Designing a minibinder against phosphoglycerate mutase

A phenylalanine on one of the target's helices stands out at this site, with aromatic rings from the starting binder gathered around it. The target is a phosphoglycerate mutase from the Bacteroidota/Chlorobiota group, and the binder has 94 residues. Every structure and binding effect described here is computed, not measured.

Target sequence: MIIGLIRHFKVDISFNKKFYSAEEFNRIMEEYNRTPVISAEVNLNGVDWEVCYSSSLPRAVTTAESIFNGEIIKTDLLREVELRTFTNKNYYMPASLWHFGGRVAWYKEKPSQPENYTQSLARADKFLDLIFSSDEQNVLCVSHGFFMGILFRKLFKKGFTADVDFRPRNGKLYVFKGEK

Starting binder: VRRRVDDDDDDDDDDDDDDDDDDAVRRMAIIFIIHLLALSKHDGDEDIKSVIKDFLSLLASGDFRMLLMLFWFFDDDDDDDDDFFDALLDDDDD

A model of the two together, with the target as the first chain:
């Protein structure tokens, strides 16, 4: 079985403030979700991809439609792990610190995050079960950086092999080979 | 980024190729702790103290791959380590 994972194209947005309040950070994250991607060339590795699964988020759908001419199946199972501020108080901090604090809160299953660690792992398992139960052998998936990190760890634990970056790059294909 | 092969030229995520990634993670962790401690001194916010406690618990666990994943950028830039450090090291541009 061959599973191709692609992180969506880069979103055409600038995080140009050194410091963000909680409200400003949540607002630019909403703007990020609405902002178009910058198209790029993707090498699909000469593989005969039978189907493309895409996150239902617009940035992933646009990427999938740009790179694949066959059947595209949109699914919420491939969506990014949602990120919220870990506090509602309007401290001013760099966007990277808001991001980090939110991901710590996600891992520690704090109520500030809409989806927690256990839920995200279960969603990844549900997606993998979906594609393993299908007849397709060469499956292309368009998803997001953080959720792809969860998928990478799960695919390696299932005995799949791949060359990966720890930080998935926008528009880069990661090819996993293994047995269902 | 990890090099391939089973003996790895003794590189996995915590040696020569891993040295650059490990050093980046260590620097990010130190800078984050300093920033969070500074915020907790100013405001005494229990939410900030909770994040510091949770982060210190993660560091003590030794789960290096989880720590790397938690430092992933919200931004889609491929060179996000440099942008991350620049944002943290500039201490009063706002």
């Amino acid at each position: 079985m061959i599973i191709g994972l692609i992180r969506h194209f880069k979103v055409d947005i600038s995080f140009n403030k050194k410091f963000y309040s909680a409200e400003e950070f949540n607002r630019i994250m909403e703007e990020y979700n609405r902002t178009p991607v910058i198209s790029a060339e993707v090498n699909l590795n000469g593989v005969d991809w039978e189907v493309c699964y895409s996150s239902s988020l617009p940035r992933a759908v646009t990427t999938a439609e740009s790179i694949f001419n066959g059947e595209i199946i949109k699914t919420d199972l491939l969506r990014e792990v949602e990120l919220r501020t870990f506090t509602n108080k309007n401290y001013y901090m760099p966007a990277s610190l808001w991001h980090f604090g939110g991901r710590v809160a996600w891992y520690k299953e704090k109520p500030s995050q809409p989806e927690n660690y256990t839920q995200s792992l279960a969603r990844a398992d549900k997606f993998l079960d979906l594609i393993f139960s299908s007849d397709e052998q060469n499956v292309l998936c368009v998803s997001h950086g953080f959720f792809m990190g969860i998928l990478f760890r799960k695919l390696f634990k299932k005995g799949f092999t791949a060359d990966v970056d720890f930080r998935p790059r926008n528009g880069k294909l990661y090819v996993f080979k293994g047995e269902k | 980024v990890r090099r391939r092969v089973d003996d790895d030229d003794d590189d996995d995520d915590d040696d020569d190729d891993d040295d650059d990634d490990d050093d980046a993670v260590r620097r990010m962790a130190i800078i984050f702790i300093i920033h969070l401690l500074a915020l907790s001194k100013h405001d005494g916010d229990e939410d900030i103290k909770s994040v510091i406690k949770d982060f210190l618990s993660l560091l003590a666990s030794g789960d290096f791959r989880m720590l790397l994943m938690l430092f992933w950028f919200f931004d889609d830039d491929d060179d996000d380590d440099d942008d991350f450090f620049d944002a943290l090291l500039d201490d009063d541009d706002d």

That phenylalanine is target F100, and the rings are binder F32, F55 and F71. Each trial swaps binder residues in the reference, meaning the best design so far.

Trial 1. Q: Does W72->M/F74->E/D94->Q hold the target more firmly than the starting design? A: No, about as firmly, by prediction. Methionine keeps the tryptophan's packing but loses its backbone hydrogen bond to target H99. E74 trades packing on target F15, M29 and H99 for a salt bridge with R7 and a hydrogen bond to Y32, near the like-charged E80. Gains and losses may cancel, while binder position 94 stays unengaged.

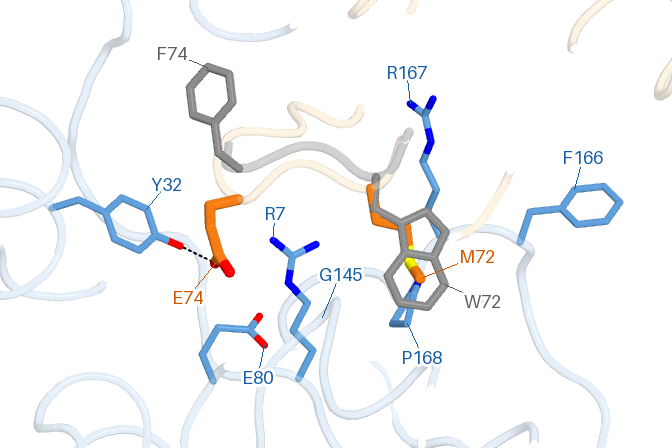
W72->M/F74->E, with old side chains gray, new ones orange and target residues blue, including R7, Y32, E80 and R167. Only one of the repeated predictions is pictured each time, with dashes for its possible hydrogen bonds; only those that persist from model to model count as bonds in the text.

Trial 2. Q: Is the binder improved by D75->Q/L88->V/D90->E? A: It appears not; predicted binding hardly changes. Binder D75 and L88 only graze the target, and their replacements make no lasting contact. Position 90 loses its salt bridge with target K18, perhaps offset by a new one between binder D78 and target K10.

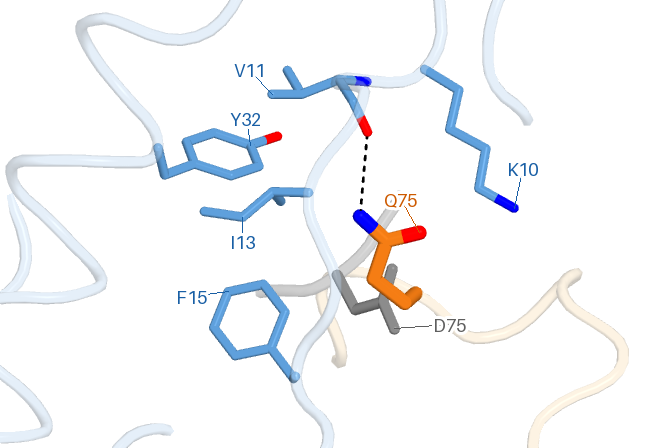
D75->Q, with target K10, V11, I13, F15 and Y32.

Trial 3. Q: Is D54->Q/D75->G/D76->A a stronger or weaker binder than the reference? A: Weaker, as modelled. Binder D54, in helix 2, lies against target K108 and forms a salt bridge with K110, which neutral glutamine cannot do. Removing acids near target lysines may matter, but the variant cannot be placed reliably, so the cause is uncertain.

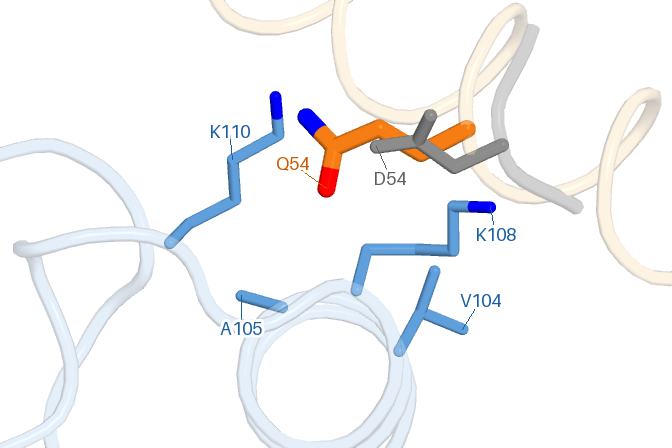
D54->Q, with target V104, A105, K108 and K110.

Trial 4. Q: Could you say whether L70->F is favourable for binding? A: Yes, the predicted gain is large, and this becomes the reference. In binder helix 3, leucine touches target R103 and W106. Phenylalanine keeps these, reaches target F100, V104, Y107 and F146, and adds a backbone hydrogen bond to H99. The broader ring probably fills an aromatic hollow that leucine leaves partly empty.

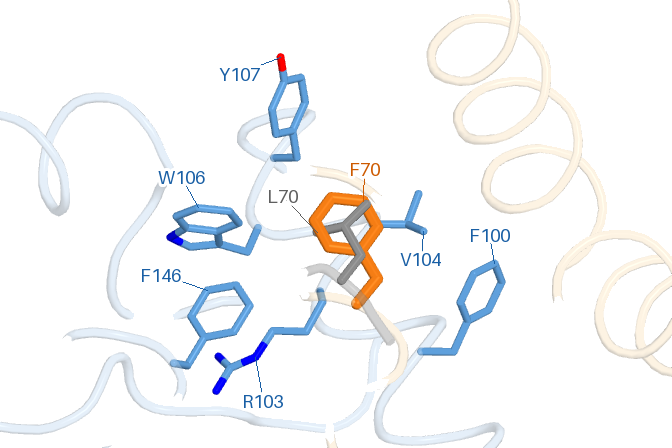
L70->F, with target F100, R103, V104, W106, Y107 and F146.

Trial 5. Q: Does M69->Y leave the target more firmly bound? A: No, far less firmly in the prediction. Both side chains reach from helix 3 to target F146 and G149. Tyrosine adds hydrogen bonds to the target backbone and touches F166, but binder D63 and M66 lose target R153. A rigid ring may disturb its neighbours where flexible methionine adapts.

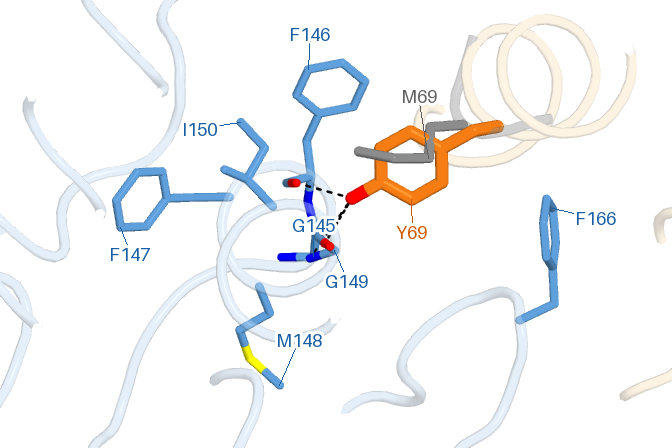
M69->Y, with target residues including G145, F146, G149 and F166.

Trial 6. Q: Does D75->W improve the binder? A: It appears not; computed binding worsens sharply. This loop position exchanges a salt bridge with target R7 for packing against R167. The binder shifts, losing the link from its D63 to target R153 and the hydrogen bond from its F70 to target H99. The bulky ring seems hard to accommodate in these surroundings.

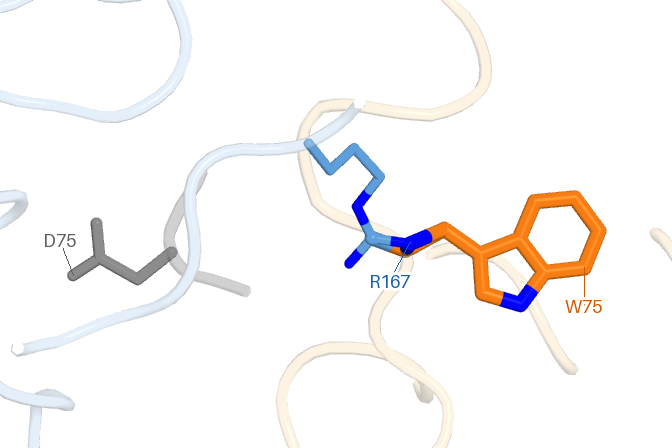
D75->W beside target R167, with the old binder laid onto the new pose.

Trial 7. Q: Is the D9->E variant stronger or weaker than the reference? A: Neither; it is predicted to be about on par. Neither acid at this loop position holds on to the target, which probably explains the tolerance. Contacts gained elsewhere, such as binder W72 with target F166, bring no evident benefit.

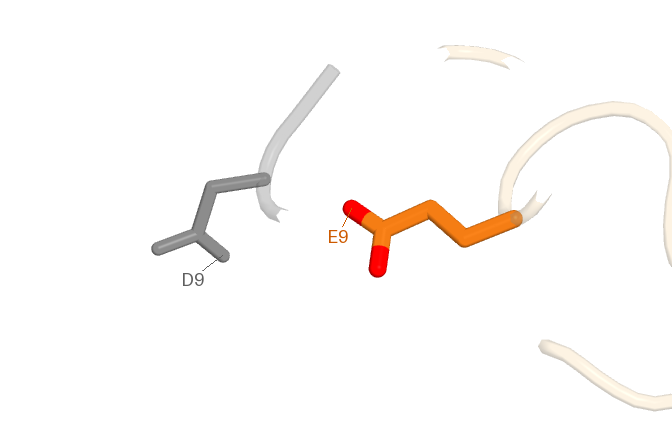
D9->E, with the old binder laid onto the new pose and no target residue near enough to draw.

Trial 8. Q: Is F73->Y a favourable change? A: No, it is modelled as strongly unfavourable. Binder F73, in the loop after helix 3, rests against target A95, S96 and H99, whereas tyrosine keeps only H99. The sole difference is a hydroxyl, which may not fit or may be costly to bury without a partner.

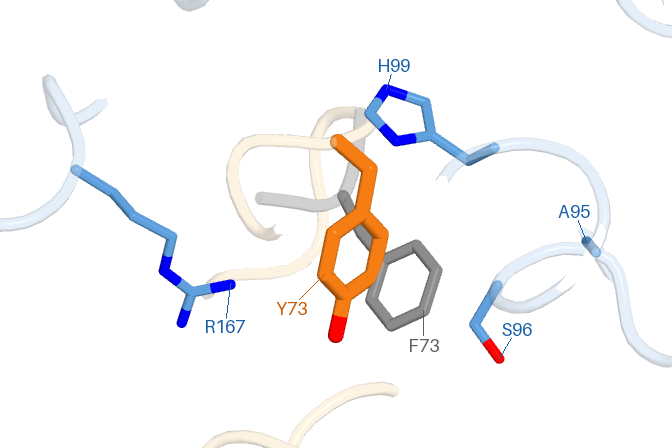
F73->Y, with target A95, S96, H99 and R167.

Trial 9. Q: Is the target held more firmly after V5->Q/D9->P/F70->L? A: No, less firmly, by prediction. Binder positions 5 and 9 have no stable contact before or after. Back as leucine, position 70 loses target V104, Y107 and F146 and the hydrogen bond to H99. Since trial 4 isolates this position, the missing ring is the likeliest cause.

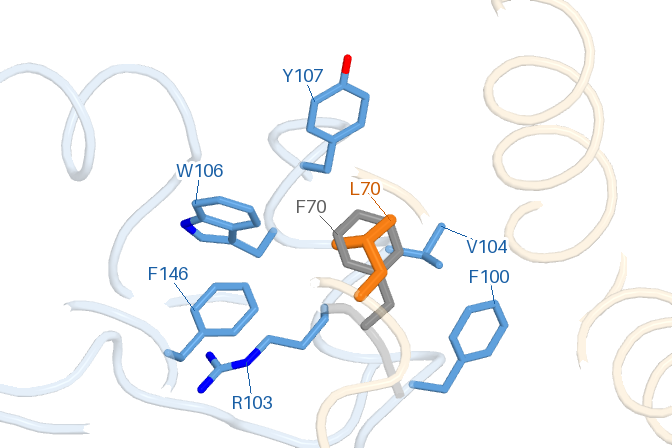
F70->L, with target F100, R103, V104, W106, Y107 and F146.

Trial 10. Q: Is the design improved by L58->F/A87->V/L88->Q? A: Apparently not; predicted binding is much worse. Position 58 in helix 2 meets target Y107 either way. In helix 4, position 87 leaves target P94, and Q88 settles against target F19. These modest changes do not explain so large a drop.

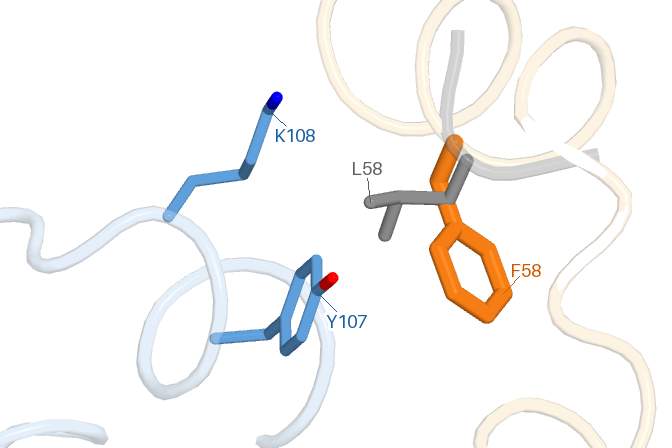
L58->F, with target Y107 and K108.

Trial 11. Q: Does V51->A/F55->Y/D75->Y make a stronger or weaker binder? A: Weaker, as computed. In helix 2, the smaller A51 keeps target F86 but loses V104, while Y55 retains the phenylalanine's partners. Y75 gives up the salt bridge with target R7 to lean on R167, and the binder shifts. This echoes trial 6, though no swap can be blamed alone.

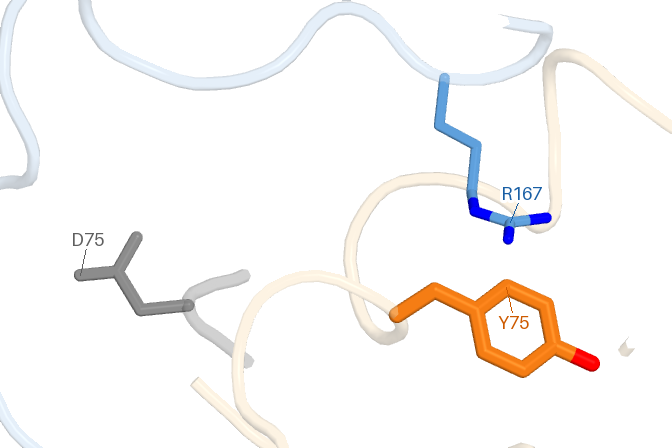
D75->Y beside target R167, with the old binder laid onto the new pose.

Trial 12. Q: Would you call D9->M favourable? A: It is predicted to be neutral. Methionine finds no more of a foothold than aspartate, suggesting that charge matters little here. A new salt bridge between binder D47 and target K89 makes no clear difference.

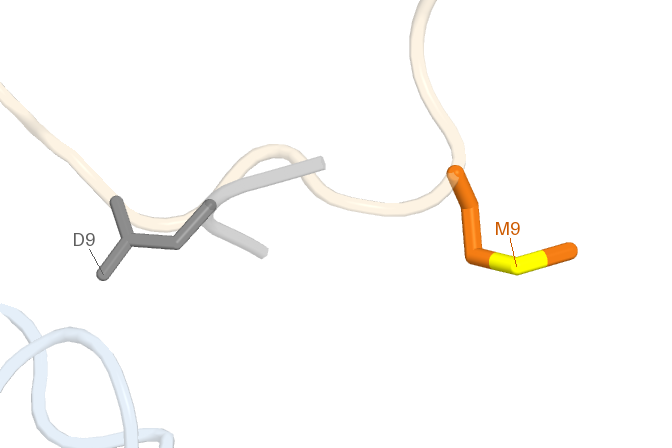
D9->M, with the old binder laid onto the new pose and no target residue in drawing range.

Trial 13. Q: Does R4->W/F32->S/L88->I give a firmer hold than the reference? A: No, the modelled hold is weaker. Unlike arginine, W4 reaches from its loop to target G149, F152, R153 and V164. In helix 1, S32 keeps target F100 but loses S96 and L97, while position 88 still only brushes target P94. Losing the ring at 32 may outweigh the new packing, but these swaps are not separated.

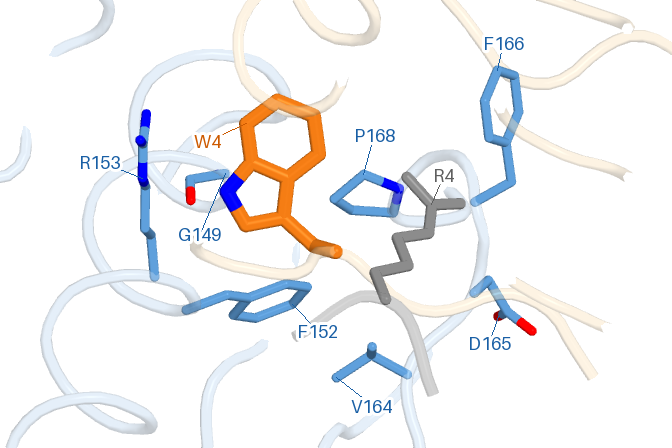
R4->W, with target residues including G149, F152, R153 and V164.

Trial 14. Q: Is the binder improved by R4->N/F32->L/F55->L? A: It appears not; predicted binding worsens. Position 4 stays unengaged, L32 loses target S96, and L55 loses target F100. Binder L36, L39 and I48 also lose partners. Leucine is hydrophobic too, so the result suggests that ring size or shape matters at 32, 55 or both.

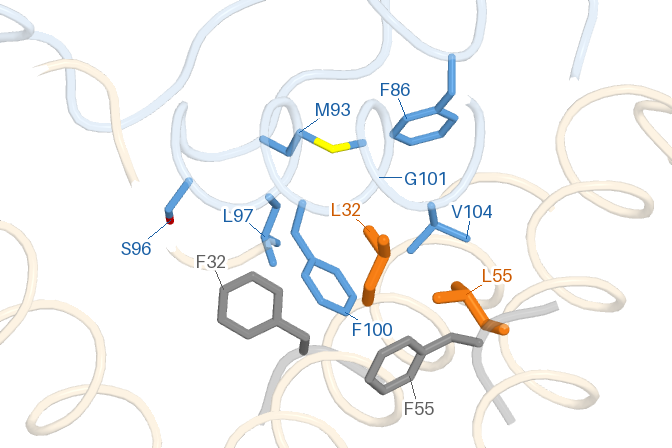
F32->L/F55->L, with target residues including S96, L97, F100 and V104.

Trial 15. Q: Is R4->N/L68->A/D75->W stronger or weaker than the reference? A: Stronger, by prediction, and all three swaps are carried forward. N4 makes no lasting contact, and A68 in helix 3 touches target F166 as leucine does. W75 replaces the salt bridge to target R7 with packing on F166 and R167 and a backbone hydrogen bond to R167. Binder D21 and V25 also reach target F166. Since D75->W alone does badly, context matters: the smaller A68 may make room, although its role is not isolated.

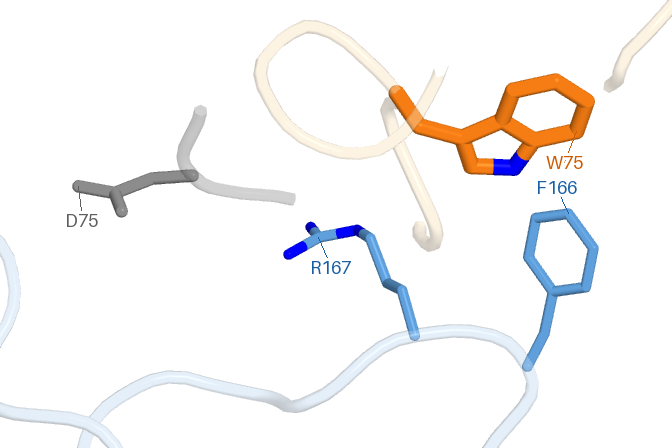
D75->W beside target F166 and R167, with the old binder laid onto the new pose.

Trial 16. Q: Is R65->L/M69->Y/D91->A favourable for binding? A: No, the predicted loss is large. Binder positions 65 and 91 make at most glancing contact before and after. Y69 keeps methionine's packing and hydrogen bonds to the backbone of target F146, but binder D21 and V25 lose target F166. Given trial 5, tyrosine is the leading suspect.

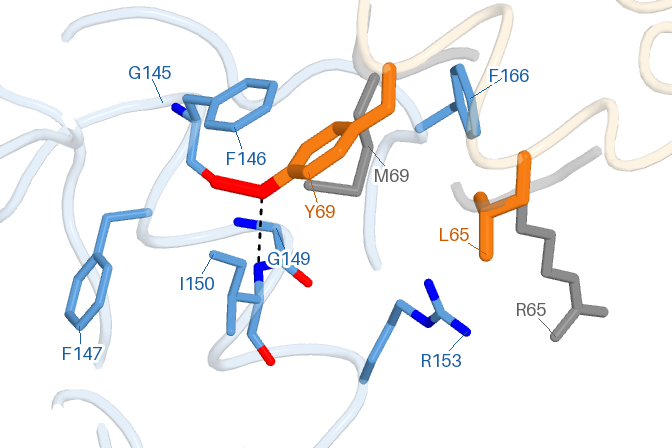
R65->L/M69->Y, with target residues including F146, G149, R153 and F166.

The best design overall comes from trial 15. It carries R4->N/L68->A/L70->F/D75->W and is predicted to bind far better than the start, with a confidently modelled interface.

Final binder: VRRNVDDDDDDDDDDDDDDDDDDAVRRMAIIFIIHLLALSKHDGDEDIKSVIKDFLSLLASGDFRMLAMFFWFFWDDDDDDDDFFDALLDDDDD

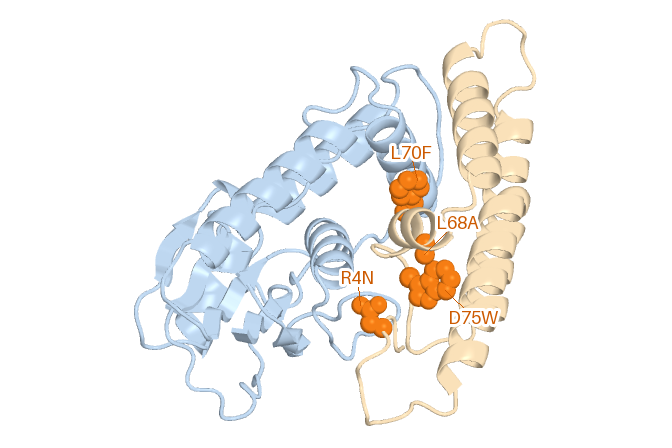
The whole final complex, with the target pale blue, the binder pale orange and side chains that differ from the start as orange spheres.

What does this target want from a binder? The predictions favour a closely fitted aromatic core. The clearest preference is phenylalanine over leucine at binder position 70, among target F100, W106, Y107 and F146. Single swaps also favour methionine at 69 and phenylalanine at 73 over tyrosine. Binder F32, F55 and F71 surround target F100, though support for the first two comes from combined swaps and F71 is untested.

Around target F166 and R167, the best design places binder W72 and W75, the latter favoured only together with A68 and N4. Binder acids D47, D54, D63 and D77 pair with target lysines and arginines, although their individual worth is unproven. Binder position 9 tolerates glutamate or methionine.

The predictions argue against tyrosine at 69 or 73, shrinking the rings at 32 and 55, and adding bulk at 75 on its own. They favour judging each new contact by what the rest of the interface gives up for it.